# Substitutions in a nanobody against thioredoxin domain-containing protein 9

Target, thioredoxin domain-containing protein 9: MLQLKDQLQQLNDHQLKGYGTYCEIKKEKDLLDLTVKERNVIVHFFKADFKLCKLMDSHLEALAEKHFGTKFAKVSVEVAKFCVGKFGIKVLPAILVFIDAKYKDRIIGFEELGNNENFTTEMLERRLAKSGVILLPDVQPQENKTLLGYDRRKPDEESDDEDY

Starting nanobody, numbered sequentially like the target: QVQLQESGGGLVQTGGSLRLSCKASGRTSDIFRMAWSRQAPGKQREFVASIWTGINYTYYSGSVKGRFTVSRDNAKETVYLQMNDLKPEDSAVYYCAALVVPPDSSGASSADYWGRGTQVTVSS

Predicted starting complex, target first:
Amino acid sequence: MLQLKDQLQQLNDHQLKGYGTYCEIKKEKDLLDLTVKERNVIVHFFKADFKLCKLMDSHLEALAEKHFGTKFAKVSVEVAKFCVGKFGIKVLPAILVFIDAKYKDRIIGFEELGNNENFTTEMLERRLAKSGVILLPDVQPQENKTLLGYDRRKPDEESDDEDY
Amino acid sequence: QVQLQESGGGLVQTGGSLRLSCKASGRTSDIFRMAWSRQAPGKQREFVASIWTGINYTYYSGSVKGRFTVSRDNAKETVYLQMNDLKPEDSAVYYCAALVVPPDSSGASSADYWGRGTQVTVSS
């Protein structure tokens, strides 16, 4: 049908962009391009010869194959020096999450993954889903909720009768 | 906290030029990206152009690429939008936005700050 042709075109476009794979970014400009051109982006900041970063690589590679709607990439901290400084990356491995070109979340080391290297791919998957960068049926992204249930919006949204 | 003030809007004829300014104040060191968006009456706000702070990287929507240029003066904490070859379709309220890196707390969403906007009207 017409929708099937459109779906095949979209899938092919995503494959050409490297969705479904986990690739290394070699130039910092390409990292900046990725964060503004793609809707859902996960970037692993790594250092060569770090065993724990290679462990994180194995989990992220598996998730990239599963979550075809999200761009998974890695970049060496030696390549991304501006971003390392700007985002204050001091502990590796570090994962930064961008959604709609906005910096939304980070996972630093293994602190939120049971604080040891024995975490499962599912633990990482569920932690990433809290940001909304990947979707799981039983995980609701935190970014869209407050204690009072108000939708978090840009500051120019409708105001209440609250005093300042 | 970051405050933004746009200026430079006005009325111009088709084919004309305007330069918008956005001055940032407050905790500007937290800003990693400044952006321009616009909203015409009855339409959704749309992205126009952006610039990263601290590195010379710009990005443009397809509708303005080649006609608009975003730039920045670090000493003045000011971002500019040079708009050339203006068309009636460019008529809108133009908003400046600042995207910030939140303080060192994991899981916190980033915050956007927006100016009040400046009106650009392009007459045919």

All structures here, and the effect of every substitution, are computed predictions rather than measurements.

## p.Ile31Asp + p.Arg33Met + p.Asp112Phe

This candidate is predicted to be very harmful. In the starting nanobody, CDR1 hydrogen-bonds to target Lys86 through the Ile31 backbone, and to the target's Ala101 backbone through Arg33. In CDR3, Asp112 forms a salt bridge with target Lys102. Methionine and phenylalanine cannot reproduce the latter two interactions, which may explain why no reliable complex emerges.

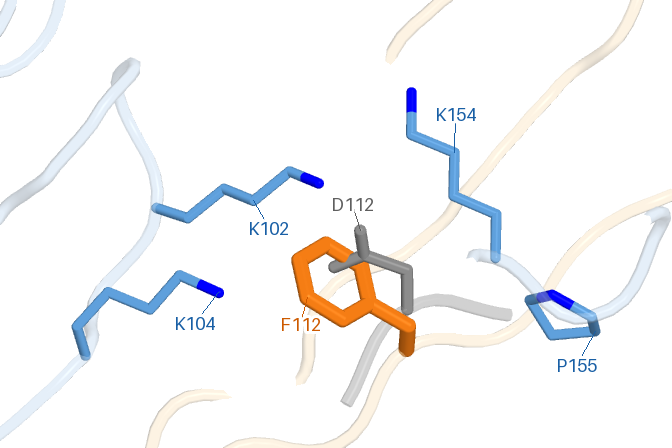
Binder p.Asp112Phe overlaid on the parent complex near target Lys102 and Lys104, with the old side chain gray, the new one orange and target residues blue. In every panel, a dashed line is a polar contact in that particular model; only those that persist from model to model count as bonds in the text.

## p.Gly54Lys + p.Tyr57His + p.Asp112Gly

Computed binding goes down sharply. The parent's CDR2 residue Tyr57 lies along target helix residues Lys29, Leu32 and Val36 and hydrogen-bonds to Asp33, while Gly54 grazes target Phe82. Histidine has less reach, lysine brings charge beside an aromatic ring, and glycine forfeits the Asp112 salt bridge. Any of these could account for the uncertain docking.

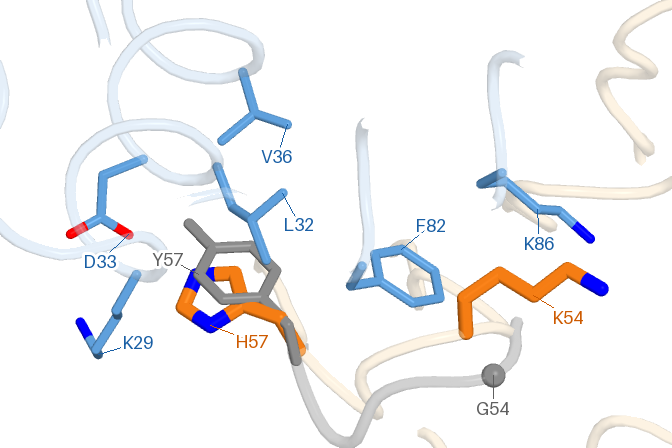
Binder p.Tyr57His and p.Gly54Lys overlaid on the parent complex near target Leu32, Asp33 and Phe82.

## p.Ser110Tyr + p.Asp112Ile

The pair is predicted to do substantial harm. Ser110 in CDR3 rests against target Tyr103 and hydrogen-bonds to its backbone. A tyrosine may be too large there, and isoleucine cannot pair with the charge of target Lys102. The candidate has no dependable placement.

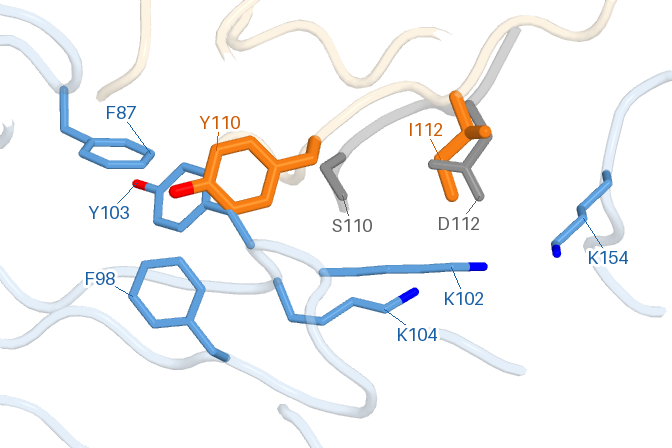
Binder p.Ser110Tyr and p.Asp112Ile overlaid on the parent complex near target Lys102 and Tyr103.

## p.Ser29Trp + p.Ile55Met

Computed binding goes down. In the parent, Ser29 of CDR1 just reaches target Lys86, and Ile55 of CDR2 touches target Leu32 and Phe82. Both replacements are longer and might crowd these sites, though the modelled complex is too uncertain to tell.

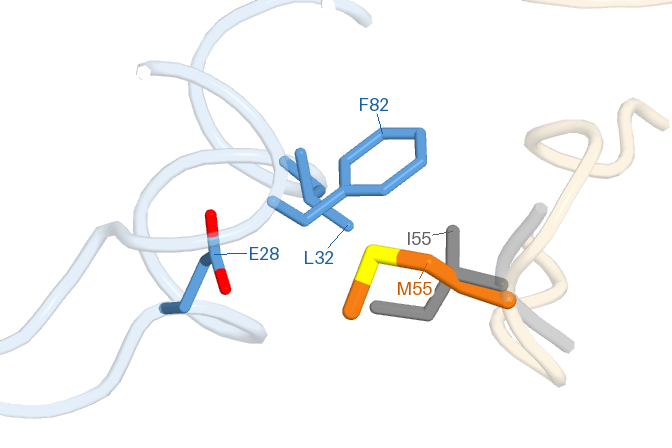
Binder p.Ile55Met near target Glu28, Leu32 and Phe82.

## p.Arg33Asn + p.Ile55His + p.Gly107Ala

A large loss of binding is predicted, with no trustworthy arrangement of the chains. Asparagine is probably too short to copy Arg33's bond to the target's Ala101 backbone, and histidine brings polarity to the hydrophobic Leu32 and Phe82. Gly107 in CDR3 only skims target Asp105 and Arg127, so its contacts say little.

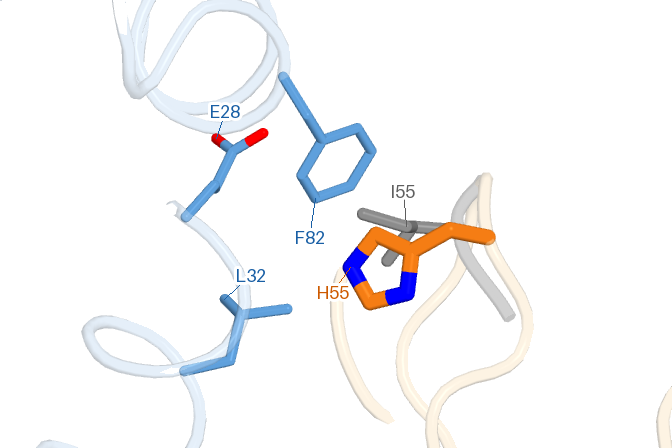
Binder p.Ile55His overlaid on the parent complex near target Leu32 and Phe82.

## p.Ser29Asp + p.Thr53Phe + p.Val101Trp

Here computed binding falls steeply, and the nanobody cannot be placed reliably. Aspartate could in principle attract target Lys86, but phenylalanine removes the hydroxyl that Thr53 in CDR2 offers that lysine. Val101 in CDR3 sits against target Phe87 and Tyr103, where tryptophan may not fit.

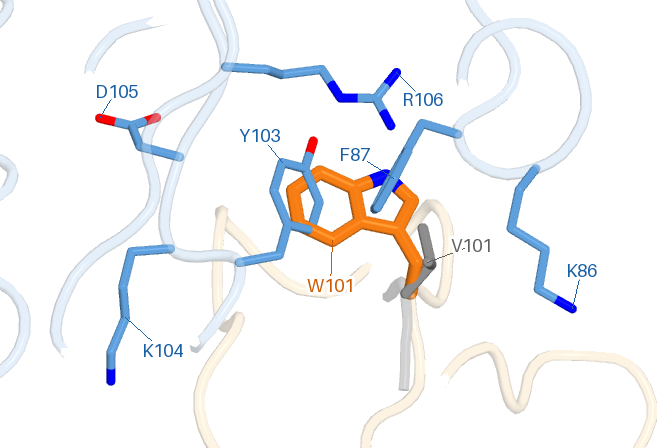
Binder p.Val101Trp overlaid on the parent complex near target Phe87 and Tyr103.

## p.Ala97Glu + p.Ala108Pro

These CDR3 substitutions are predicted to be very helpful, and the candidate becomes the parent sequence. Their own contacts hardly explain it: position 97 has no lasting partner before or after, and position 108 trades a glancing contact with target Lys104 for one with Tyr103.

Proline may stiffen the loop favorably. The nanobody resettles, with its Phe32 leaving target Tyr103 and gaining Leu32, Phe82 and Cys83, while its Thr53 loses the bond to target Lys86.

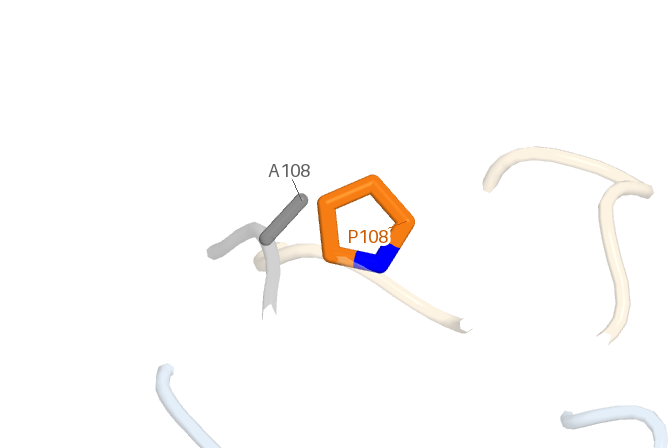
Binder p.Ala108Pro, with the old binder overlaid on the new complex and no target residue close enough to draw.

## p.Trp52His + p.Asp112Ser

This combination is predicted to be harmful. Trp52 in CDR2 spans target Leu32, Val36 and Phe82, whereas the smaller histidine retains only Phe82. Ser112 loses the salt bridge to target Lys102, although binder Glu97 takes up that pairing. Reduced hydrophobic coverage is therefore a plausible cause.

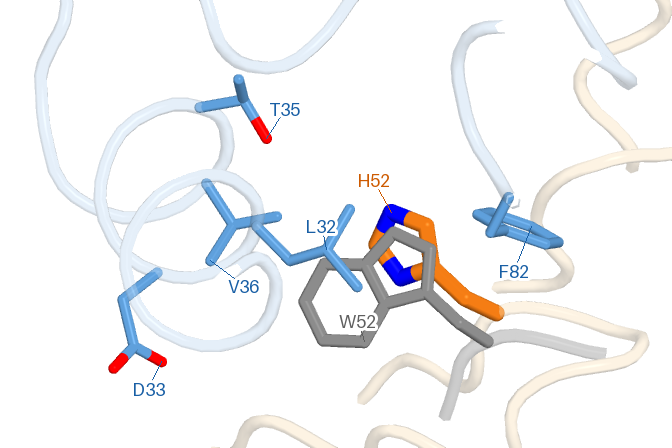
Binder p.Trp52His near target Leu32, Val36 and Phe82.

## p.Phe32Tyr + p.Pro102Arg + p.Gly107Arg

Computed binding goes up, making this the new parent sequence. Tyr32 in CDR1 keeps target Lys86 and Phe87, gives up Leu32, Phe82 and Cys83, and hydrogen-bonds to the Tyr103 backbone, which its added hydroxyl is suited to do.

In CDR3, Arg102 replaces a faint contact with target Lys86 by a salt bridge to Glu162. Arg107 leans on target Arg106 despite their like charges. The new polar bonds may outweigh that repulsion, but no substitution can be credited alone.

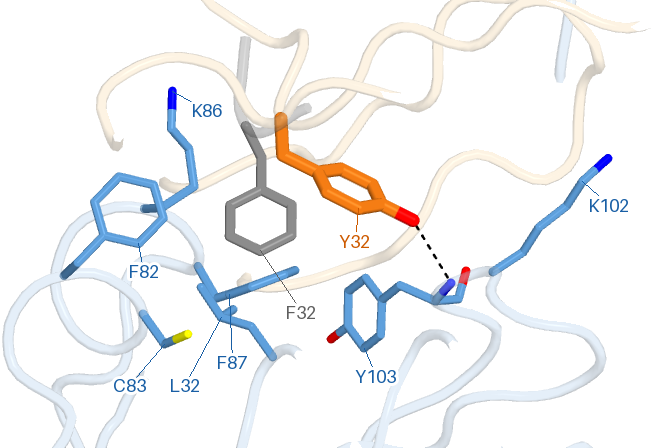
Binder p.Phe32Tyr near target Lys86, Phe87 and Tyr103.

## p.Arg33Phe + p.Pro103Asn + p.Tyr113Lys

The candidate is predicted to be severely harmful, leaving the docking unresolved. In CDR3, Pro103 only brushes the target around Phe87 and Gly88, and Tyr113 has no stable partner. Suspicion falls on Phe33, which, like methionine and asparagine before it, probably cannot preserve arginine's bond to target Ala101.

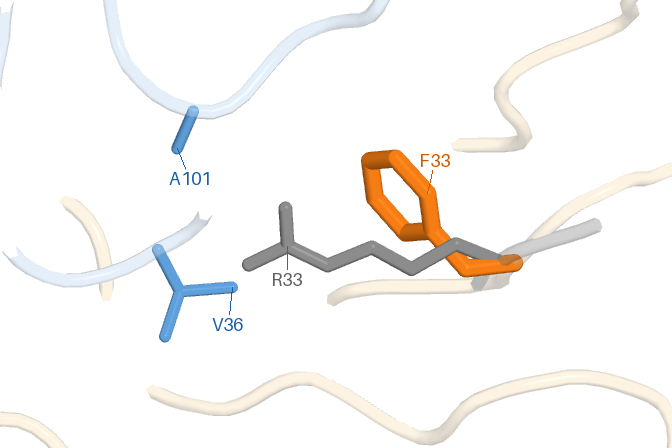
Binder p.Arg33Phe overlaid on the parent complex near target Val36 and Ala101.

## p.Tyr59Phe + p.Val101Phe

Computed binding goes down markedly. Phe59 in CDR2 keeps tyrosine's contacts with target Val36 and Lys37, and Phe101 adds target Arg106 to Phe87 and Tyr103. However, the nanobody moves, losing hydrogen bonds from its Ile31 to target Lys86 and from its Ser106 to target Phe87. As with tryptophan, extra bulk at 101 may displace the loops.

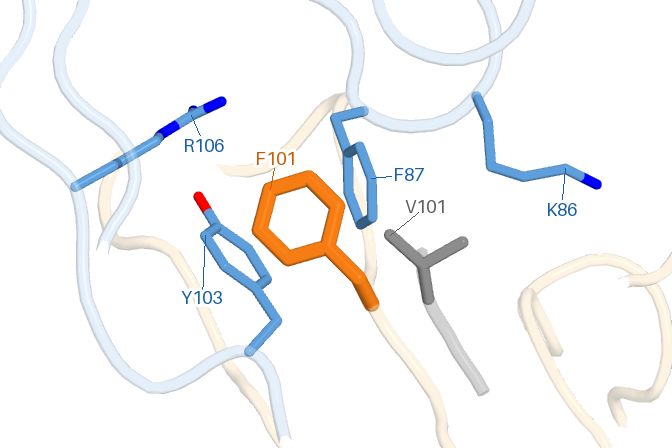
Binder p.Val101Phe near target Phe87, Tyr103 and Arg106.

## p.Arg27Leu + p.Arg107Pro

Harm is predicted for this pair. Position 27 in CDR1 stays out of steady contact. Pro107 removes the like-charge pairing with target Arg106 but only grazes Gly149, and neighboring binder residues Ser105 and Ser106 lose hydrogen bonds to target Arg106 and Phe87. Proline may bend this stretch unfavorably.

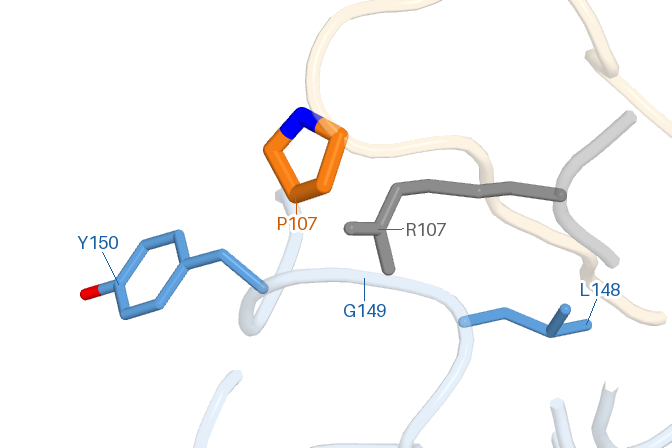
Binder p.Arg107Pro near target Leu148, Gly149 and Tyr150, with the old binder overlaid on the new complex.

## p.Gly54Leu + p.Pro108Met

The result is a large drop in computed binding. Leu54 meets target Phe82 more fully than glycine does. But Pro108, which in this parent lies along target strand residues Tyr103, Lys104 and Asp105, gives way to a methionine touching Asn144 instead. Binder Thr53 and Ser106 also lose hydrogen bonds. A looser CDR3, crowding at 54, or both could be responsible.

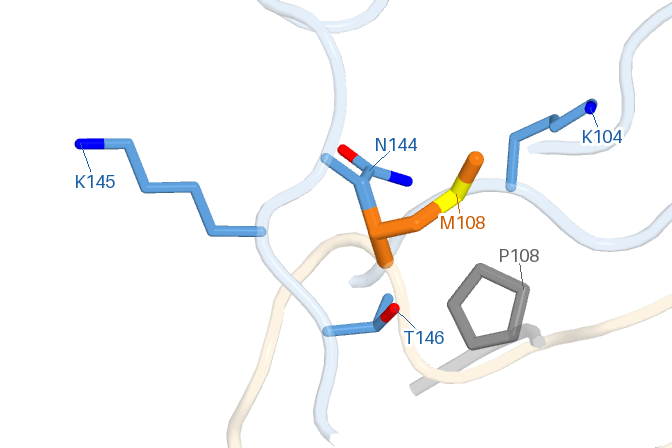
Binder p.Pro108Met near target Lys104 and Asn144, with the old binder overlaid on the new complex.

## p.Ser109Ala + p.Tyr113Trp

These CDR3 substitutions are predicted to be harmful, which their direct contacts scarcely explain. Ala109 loses serine's marginal contact with target Glu162, and position 113 remains unengaged. The effect may be indirect: binder Ser106 loses its bonds to the target's Phe87 and Gly88 backbone, though binder Asp112 regains its bridge to target Lys102.

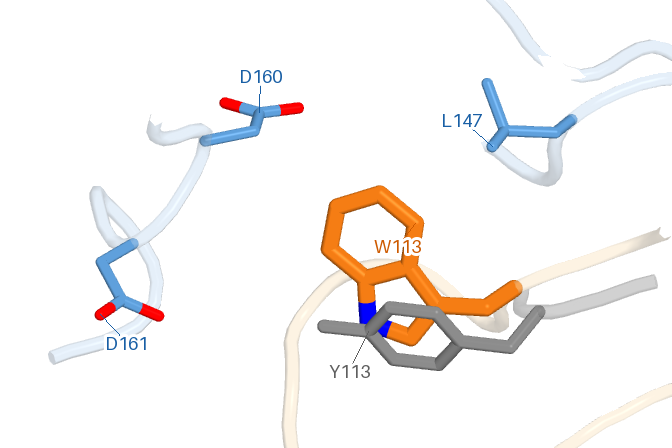
Binder p.Tyr113Trp near target Leu147, Asp160 and Asp161.

## p.Gly54Ala + p.Ile55Gly + p.Thr58Pro

This CDR2 trio is predicted to be helpful and is carried forward. Ala54 settles against target Phe82, Gly55 surrenders isoleucine's contacts with target Leu32 and Phe82, and position 58 has no steady contact either way.

Binder Arg33 and Trp52 now reach target Val36, and Ser29 bonds to target Lys86, while binder Thr53 and Tyr57 lose their hydrogen bonds. Since larger residues at 54 and 55 appear only in poorer candidates, a compact turn may seat the loop better.

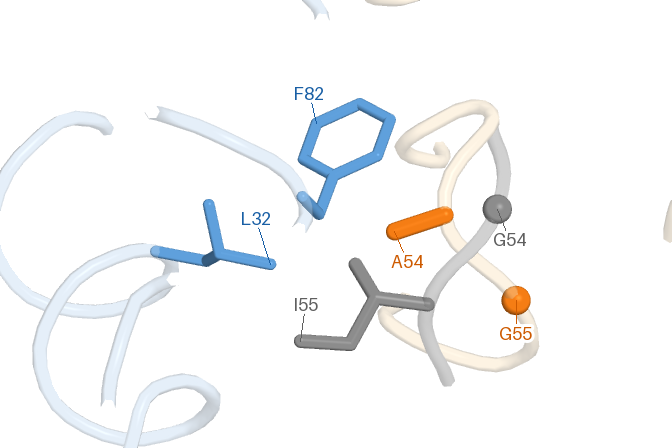
Binder p.Ile55Gly and p.Gly54Ala near target Leu32 and Phe82, with the old binder overlaid on the new complex.

## The resulting nanobody

The best design carries p.Phe32Tyr + p.Gly54Ala + p.Ile55Gly + p.Thr58Pro + p.Ala97Glu + p.Pro102Arg + p.Gly107Arg + p.Ala108Pro. Its computed binding is far above that of the start, and its interface is predicted with confidence.

Its sequence: QVQLQESGGGLVQTGGSLRLSCKASGRTSDIYRMAWSRQAPGKQREFVASIWTAGNYPYYSGSVKGRFTVSRDNAKETVYLQMNDLKPEDSAVYYCEALVVRPDSSRPSSADYWGRGTQVTVSS

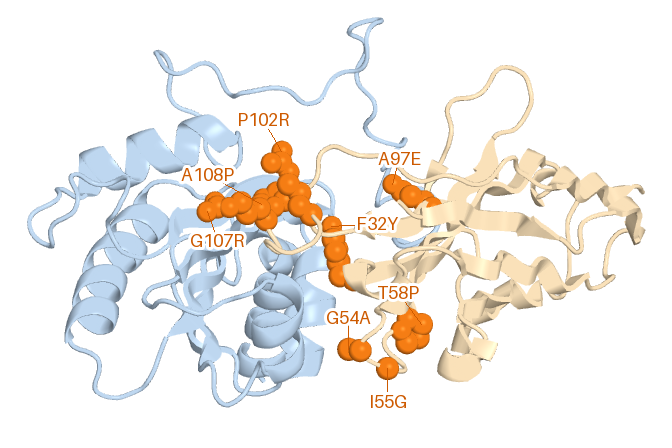
The final complex, with the target pale blue, the binder pale orange and side chains that differ from the start as orange spheres.

## What this target wants from a binder

Over the target's helical surface of Leu32, Val36, Phe82 and Phe87, the predictions favor a broad aromatic at binder position 52, flanked by Tyr57 and Tyr59, with small residues at 54 and 55. Target Lys86 takes hydrogen bonds from the binder backbone at 29 and 31.

Around the target's strand, they favor polar side chains that reach its backbone: Arg33 to Ala101, and Tyr32 to Tyr103. Compact Val101 and Pro108 fit against target Tyr103, while little Ser106 bonds to target Lys86 and Tyr103. Target Lys102 suits a nearby acid, finally supplied by binder Glu97, alongside the hydrophobic Leu99.

The predictions discourage replacing Arg33 or Asp112, shrinking Trp52, putting aromatics at 101, and reshaping CDR3 in ways that cost Ser106 its hydrogen bonds. Because every candidate combines substitutions, each of these preferences remains an inference.